# Tuning a minibinder against FliW

The surface this binder covers on the flagellar assembly factor FliW, from Acidithiobacillus, is made largely of loops, with aromatic, leucine and proline side chains among polar ones. The binder has 64 residues and meets it with a four-stranded sheet, loops and a short helix. Every structure and binding effect described here comes from computation, not experiment.

Target sequence: MSMQATRFGPLDIDDEQIWTCAAPMPGFEDLRRFALLHVADQGPFLWLQSLEEPLISFLLVEGRHFALDYTGRPPFLRAEGSCITLVMVILPRQPEEGLQANALAPLCFQPESRQFGQWIVDTQQSGTAMPPVHGNTPPLALAGHILPLIAHQPLNPSSQVTAGAAQVLAIAL

Starting binder: SDDELENADGYVEAELPDGDILRLYYKLDKDGDISEAKLVFIQEIDGKKQSFEIEYKDLLSNYQ

Backbone model:
Amino acid sequence: MSMQATRFGPLDIDDEQIWTCAAPMPGFEDLRRFALLHVADQGPFLWLQSLEEPLISFLLVEGRHFALDYTGRPPFLRAEGSCITLVMVILPRQPEEGLQANALAPLCFQPESRQFGQWIVDTQQSGTAMPPVHGNTPPLALAGHILPLIAHQPLNPSSQVTAGAAQVLAIAL
Amino acid sequence: SDDELENADGYVEAELPDGDILRLYYKLDKDGDISEAKLVFIQEIDGKKQSFEIEYKDLLSNYQ
Repeated sequence: MSMQATRFGPLDIDDEQIWTCAAPMPGFEDLRRFALLHVADQGPFLWLQSLEEPLISFLLVEGRHFALDYTGRPPFLRAEGSCITLVMVILPRQPEEGLQANALAPLCFQPESRQFGQWIVDTQQSGTAMPPVHGNTPPLALAGHILPLIAHQPLNPSSQVTAGAAQVLAIAL
Repeated sequence: SDDELENADGYVEAELPDGDILRLYYKLDKDGDISEAKLVFIQEIDGKKQSFEIEYKDLLSNYQ
């Protein structure tokens, strides 16, 4: 267990809760040590928190919430062991961009090795072909980069939800 | 506070395949860019709403 700086302040994180990036993330190639954080009352959201750059974190949700079922195994993970897939949620800069999920580049975690990486699913970064996702709905069709944009006049947005006190925990999956 | 997005300019949302809703409430600056936001995950279980939210202060790195 060691004290680590995070976007939520200092946290004691067990060495076995530290995730090692086995395949460099595009744009963040120098970042290799991460924690996977769950904040109480944030429900299905998880934060992939860099332990090298405390201001860098990524918002993730399990792929099942988008009906995404990835088959096969990314080459950066060991052949034996599990592969747990989390999908990055992309927030819009302008309302017309809508909410998006990066379904073609999920983050795959292997608890047995404590390794993870961003899996660029067969369509490459060029995006010219559909991903080879077997047996399930294609990621782009359901939750990919094009989500329905529905802009409404606010009725009373803060009264529709409840926020609780946050407690932040590192998780090992 | 819980009401940092009082008088939001609008929201965008996605209905997820199981019927849950992912919604982003926002305020715009004068250039039409989102300058404040609150992200909400809404579930309905047995006719009862429950929701989880991420307030703007936790979203800053996504808008910086």

At the outset, the binder's sheet lies across target F45, L91, P95 and L99. Binder I34 runs alongside the target's P92–P95 stretch, while the binder's helix reaches target R7, Q42 and P92. Each trial is compared with the baseline, the best design up to that point. Substitutions always refer to the binder.

## Trial 1: E13Q/F52Y/N62I

With E13Q/F52Y/N62I, computed binding goes up. On strand 4, Y52 keeps the phenylalanine's contacts with target Q42, G43 and P44 but leaves D41. In the helix, I62 rests against target L91, which the asparagine only grazed, while Q13 on strand 1 remains marginal. The binder also shifts, bringing its F41 against target H65. Added nonpolar contact may help, though no single substitution can take the credit. All three enter the baseline.

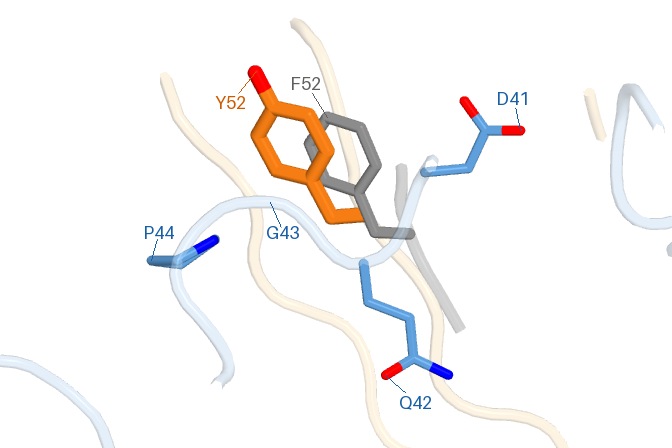
F52Y beside target D41, Q42, G43 and P44, with the old side chain gray, the new one orange and target residues blue. Throughout, dashed lines are the polar contacts of just the one model drawn; the text counts only contacts that most of the models share.

## Trial 2: E53T/L60E/Y63F

Computed binding holds about steady with E53T/L60E/Y63F, so the baseline stays. T53 on strand 4 gives up the glutamate's hydrogen bond to target Q160, and E60 in the helix has no lasting contact. Nearby, F63 still meets target L91, but without a hydroxyl it loses the hydrogen bond to the target's P92 backbone. A level result can mean that each change is harmless or that their effects cancel.

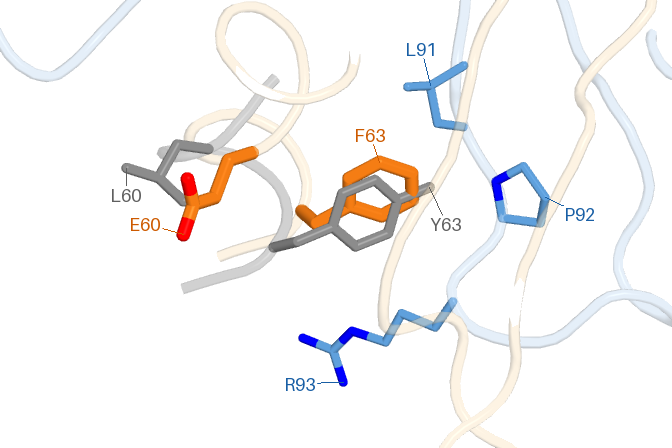
Y63F and L60E, with target L91, P92 and R93.

## Trial 3: V12L/I34L

V12L/I34L sends computed binding sharply down. On strand 1, L12 keeps target P95 but loses L99. Loop residue I34 lay along target P92–P95 and formed a backbone hydrogen bond with R93, whereas L34 retains only Q94 and P95 as the binder moves. Both original residues branch close to the backbone, a shape that may fit here better than leucine's.

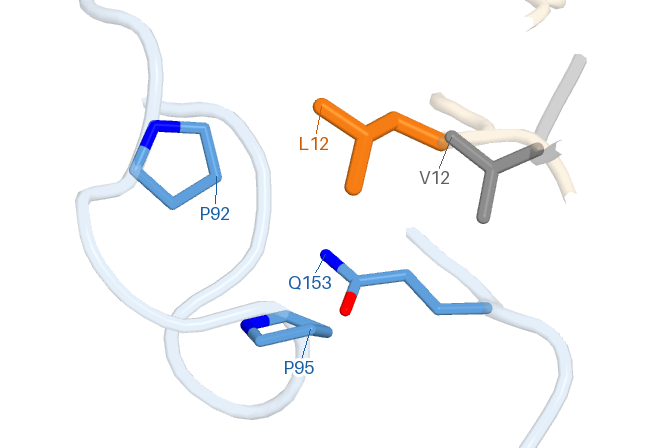
V12L near target P92, P95 and Q153, with the old binder overlaid on the new pose.

## Trial 4: S1T/I34M/F41I

Computed binding falls steeply for S1T/I34M/F41I, and the complex can no longer be modelled reliably. Terminal S1 had no stable contact, making the other two substitutions likelier causes. Flexible methionine replaces the isoleucine beside target P92–P95, and strand 3 loses the ring that covered target P44, F45 and H65.

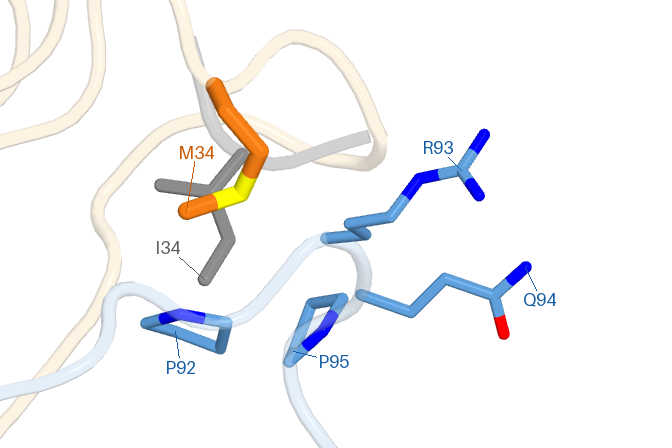
I34M with target P92, R93, Q94 and P95.

## Trial 5: Y52F/E55N/Y63F

Y52F/E55N/Y63F takes computed binding down. F52 regains target D41, and loop position 55 stays clear of the target. F63 again lacks the bond to target P92, and the shifted binder loses contacts from L24 and I62 to target L91. Two tyrosine hydroxyls disappear together, so their separate costs are unknown.

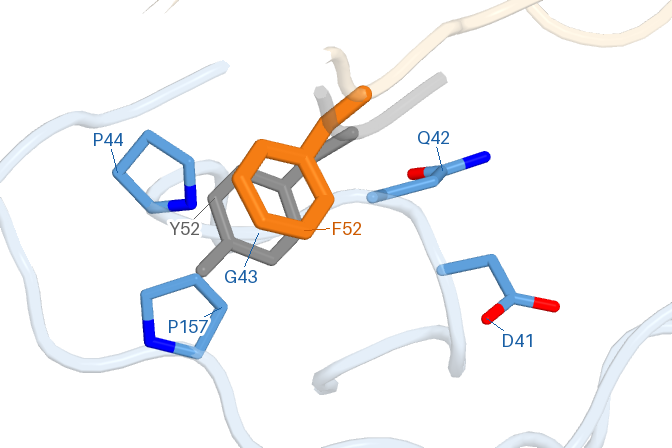
Y52F with target D41, Q42, G43, P44 and P157.

## Trial 6: D2E/Q43K/L59V

A large drop in computed binding follows D2E/Q43K/L59V. Position 2 makes no lasting contact either way, and K43 on strand 3 loses a faint touch on target H65. V59 still reaches target L91, but its helix neighbour D58 loses target F8 and the hydrogen bond to Q42. Valine is shorter than leucine and less suited to helices, which may unsettle this segment.

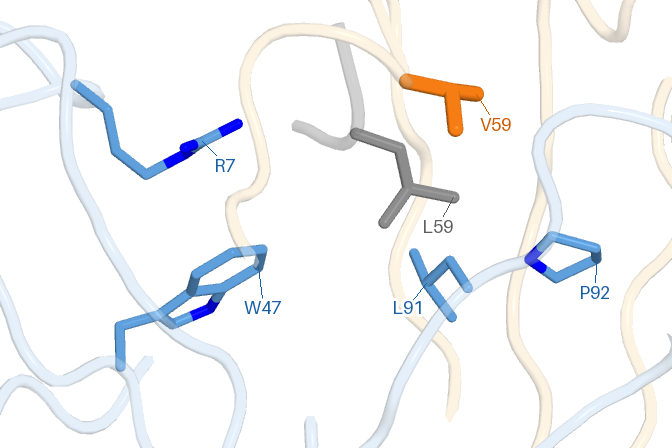
L59V among target R7, W47, L91 and P92.

## Trial 7: E53T/L60E

Computed binding goes up with E53T/L60E, and both substitutions join the baseline. T53 trades the bond to target Q160 for slight contact with D41 and Q42. Binder L59 switches from target L91 to W47, and binder L24 and I62 also leave L91. These contacts do not readily explain the gain, although glutamate may suit position 60 better than a largely unused leucine.

The comparison with trial 2 is more informative. The two variants differ only by Y63F, and the tyrosine version fares better, suggesting that its hydrogen bond to target P92 is worth keeping.

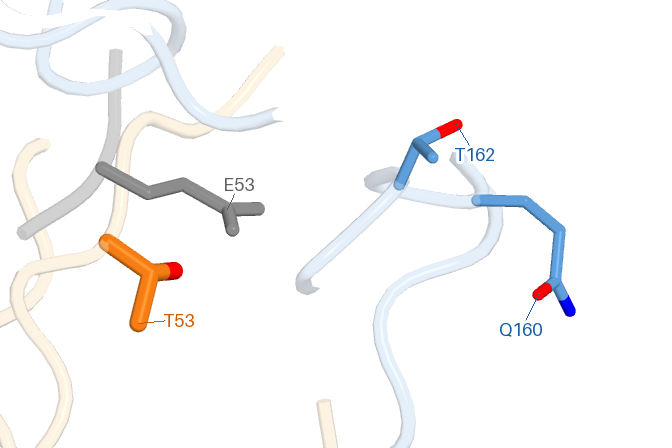
E53T with target Q160 and T162.

## Trial 8: D20S/Y63F

D20S/Y63F leaves computed binding essentially unchanged and is not adopted. On strand 2, S20 only brushes target H65, as the aspartate did, but nearby binder D18 now forms hydrogen bonds with that histidine. F63 loses the bond to target P92 and the contact with R93. A gain on one side of the interface may offset a loss on the other.

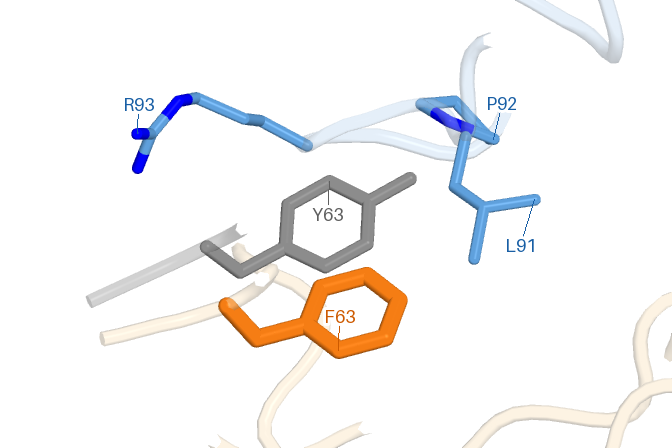
Y63F beside target L91, P92 and R93.

## Trial 9: P17D/I54F

With P17D/I54F, computed binding goes down. Loop residue P17 nestled against target F66, A67 and T137, and D17 exchanges that packing for a backbone hydrogen bond with H65. On strand 4, F54 meets the same target residues as the isoleucine: Q42, F45, W47 and L59. Its bulk may nonetheless displace the sheet, since binder V12 and L24 both lose target L99.

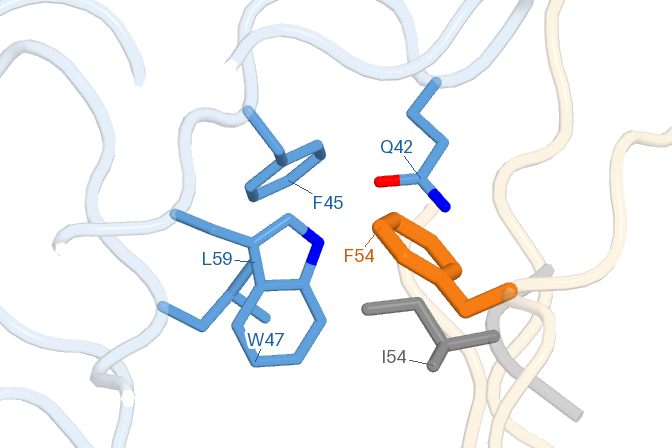
I54F with target Q42, F45, W47 and L59.

## Trial 10: D33L/I34L

Computed binding declines with D33L/I34L. L33 lies against target R93 and Q94 but cannot form the aspartate's side-chain hydrogen bond to Q94. L34 keeps the backbone bond to target R93 this time, yet again loses P92. The repeat suggests that leucine fits this loop less closely than isoleucine, despite being the same size.

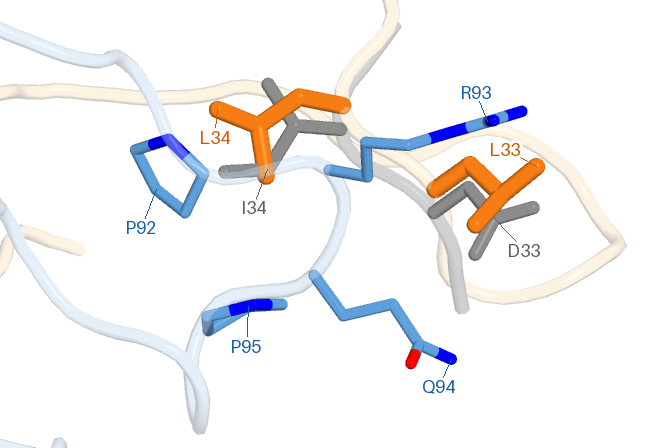
I34L and D33L along target P92–P95, with the old binder overlaid on the new pose.

## Trial 11: E6P/E36D/Y63F

E6P/E36D/Y63F brings computed binding down. Neither loop position 6 nor strand position 36 engages the target, though proline and aspartate could affect the binder's own fold. F63 loses the bond to target P92, and binder I62 loses a backbone hydrogen bond to target R93. Binder L59 and I62 settle against target L91, apparently without making up the difference.

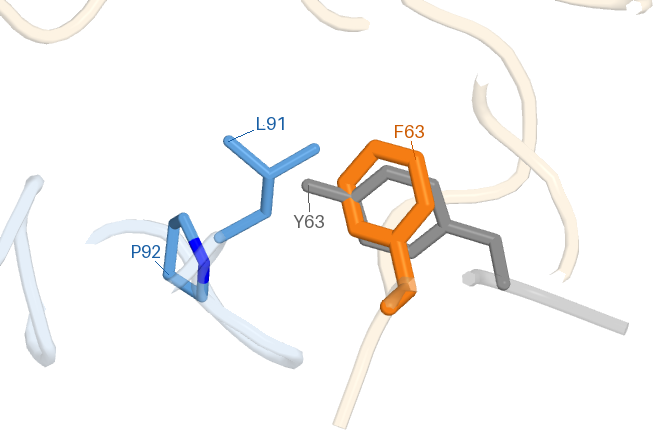
Y63F near target L91 and P92, with the old binder overlaid on the new pose.

## Trial 12: D20S/K57E/Y63F

There is no clear change in computed binding for D20S/K57E/Y63F, and the baseline stands. As in trial 8, binder D18 gains hydrogen bonds to target H65 while F63 lacks the one to P92. The added K57E reverses a charge on the helix, but neither residue holds a target contact, which fits the similar outcome.

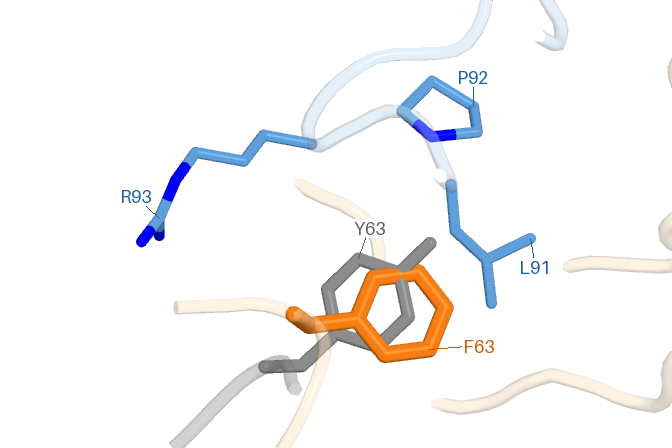
Y63F with target L91, P92 and R93.

## Trial 13: V12I/T53F/Y63L

Computed binding goes down with V12I/T53F/Y63L. I12 adds target G98 to the valine's contacts with P95 and L99, while the large F53 ring only skims target D41 and Q42. L63 keeps target L91 but loses R93 and the bond to P92, and binder I62's backbone bond also goes. The extra hydrophobic bulk seems not to repay the weaker attachment of the helix.

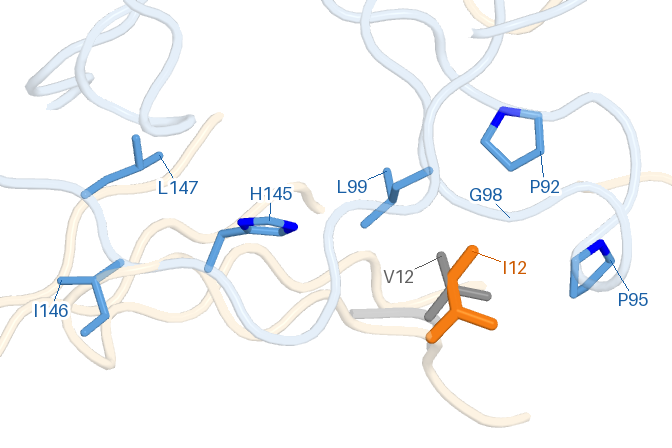
V12I with nearby target residues, including P92, P95, G98 and L99.

## Trial 14: R23E/E60A

Under R23E/E60A, computed binding plunges. R23 on strand 2 had only a glancing contact with target L99, and neither E23 nor A60 engages the target. The binder repositions, with its Y11 and Y25 reaching target P157. The contacts do not account for so large a loss; altered charge within the binder is one possibility.

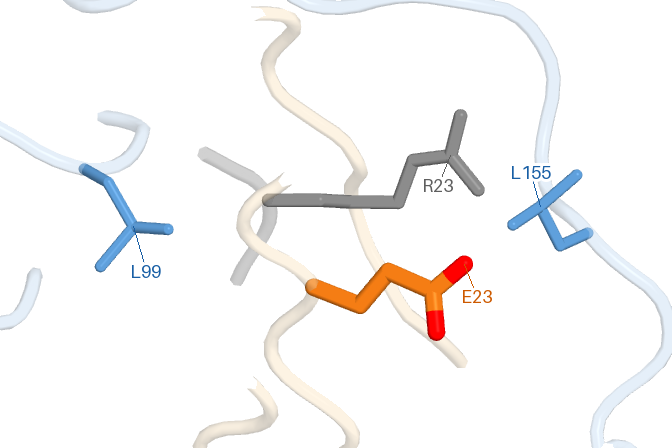
R23E with target L99 and L155.

## Trial 15: L16W/G32V

L16W/G32V drives computed binding far down, leaving no dependable model of the complex. L16 on strand 1 sat against target F66, where tryptophan may be too large. G32 lay at the edge of target Q94 and P95, and its loop may need a backbone shape that glycine adopts more easily than valine.

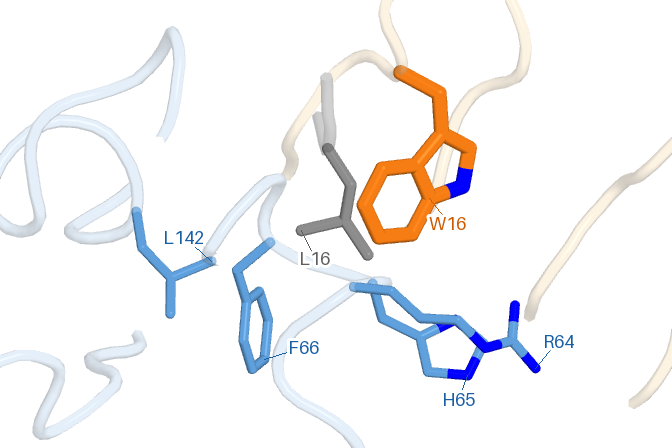
L16W near target R64, H65, F66 and L142, with the variant overlaid on the earlier design's pose.

## Trial 16: A14Y/Y26L

Computed binding drops a long way with A14Y/Y26L. On strand 1, Y14 presses against target L99 and hydrogen bonds to its backbone, where alanine hardly reached. L26 on strand 2 still meets target P95. However, binder V12 loses target P95 and L99, and binder L24 loses L99 too. The new ring may pry the sheet away, showing how a local gain can disrupt neighbouring contacts.

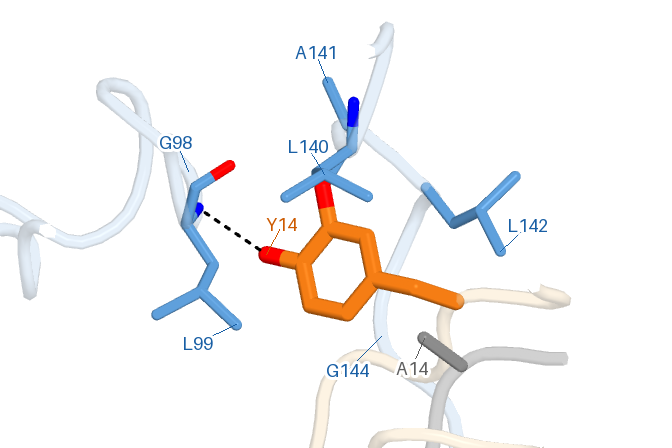
A14Y with nearby target residues, including G98, L99 and L142.

## Trial 17: I54Q/D58E

I54Q/D58E cuts computed binding heavily. Polar Q54 leaves the mostly hydrophobic patch of target F45, W47 and L59 and touches F8 instead. In the helix, D58 had hydrogen bonds to target R7 and Q42 and contact with F8, all of which E58 loses. Keeping the charge does not appear sufficient, perhaps because side-chain length matters here.

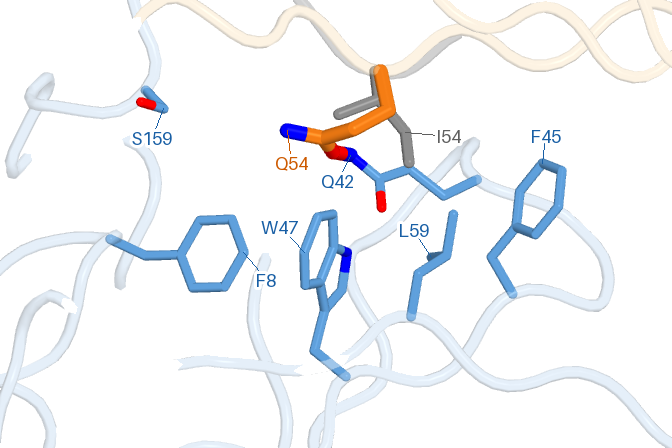
I54Q with target F8, Q42, F45, W47, L59 and S159.

## Trial 18: D9L/L39Y/S61I

With D9L/L39Y/S61I, computed binding goes down drastically, and no trustworthy binding mode emerges. D9 on strand 1 had no regular target contact. L39 on strand 3 fitted against target F45 and L91, where tyrosine may be too bulky and polar. In the helix, isoleucine removes the hydroxyl of S61, a residue that hydrogen bonded to target R7.

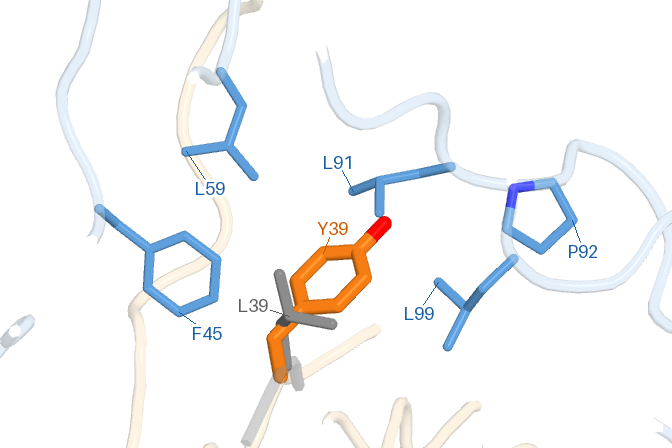
L39Y among target F45, L59, L91, P92 and L99, with the variant overlaid on the earlier design's pose.

## The resulting design

The best design is that of trial 7, carrying E13Q/F52Y/E53T/L60E/N62I. Its computed binding is higher than the starting binder's, and its interface is predicted with confidence.

Final binder: SDDELENADGYVQAELPDGDILRLYYKLDKDGDISEAKLVFIQEIDGKKQSYTIEYKDLESIYQ

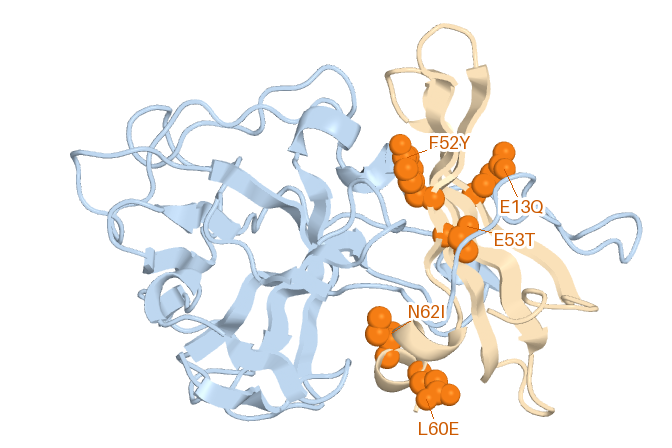
The final complex, with the target pale blue, the binder pale orange and side chains that differ from the start as orange spheres.

## What FliW wants from a binder

The predictions favor a closely fitted hydrophobic sheet. Binder V12, L22, L24, Y26 and L39 cover target F45, L91, P92, P95 and L99, while I54 meets target F45, W47 and L59. Isoleucine suits binder position 34 along the target's P92–P95 stretch. Aromatic rings at binder positions 41 and 52 cover target P44, and binder L16 and P17 cover target F66.

Around this core, the models favor specific polar partners: binder D33 for target Q94, D58 for target R7 and Q42, S61 for target R7, and Y63 for the target's P92 backbone. The tyrosine has the most direct support, since most other substitutions were tested only in combination. Binder Q13, Y52, T53, E60 and I62 are likewise favored in the sets in which they arrived.

The predictions argue against extra bulk at binder positions 14, 16, 32 and 39, leucine or methionine at 34, glutamine at 54 and a longer acid at 58. Even a position with little target contact, such as binder R23, should not be assumed free to change.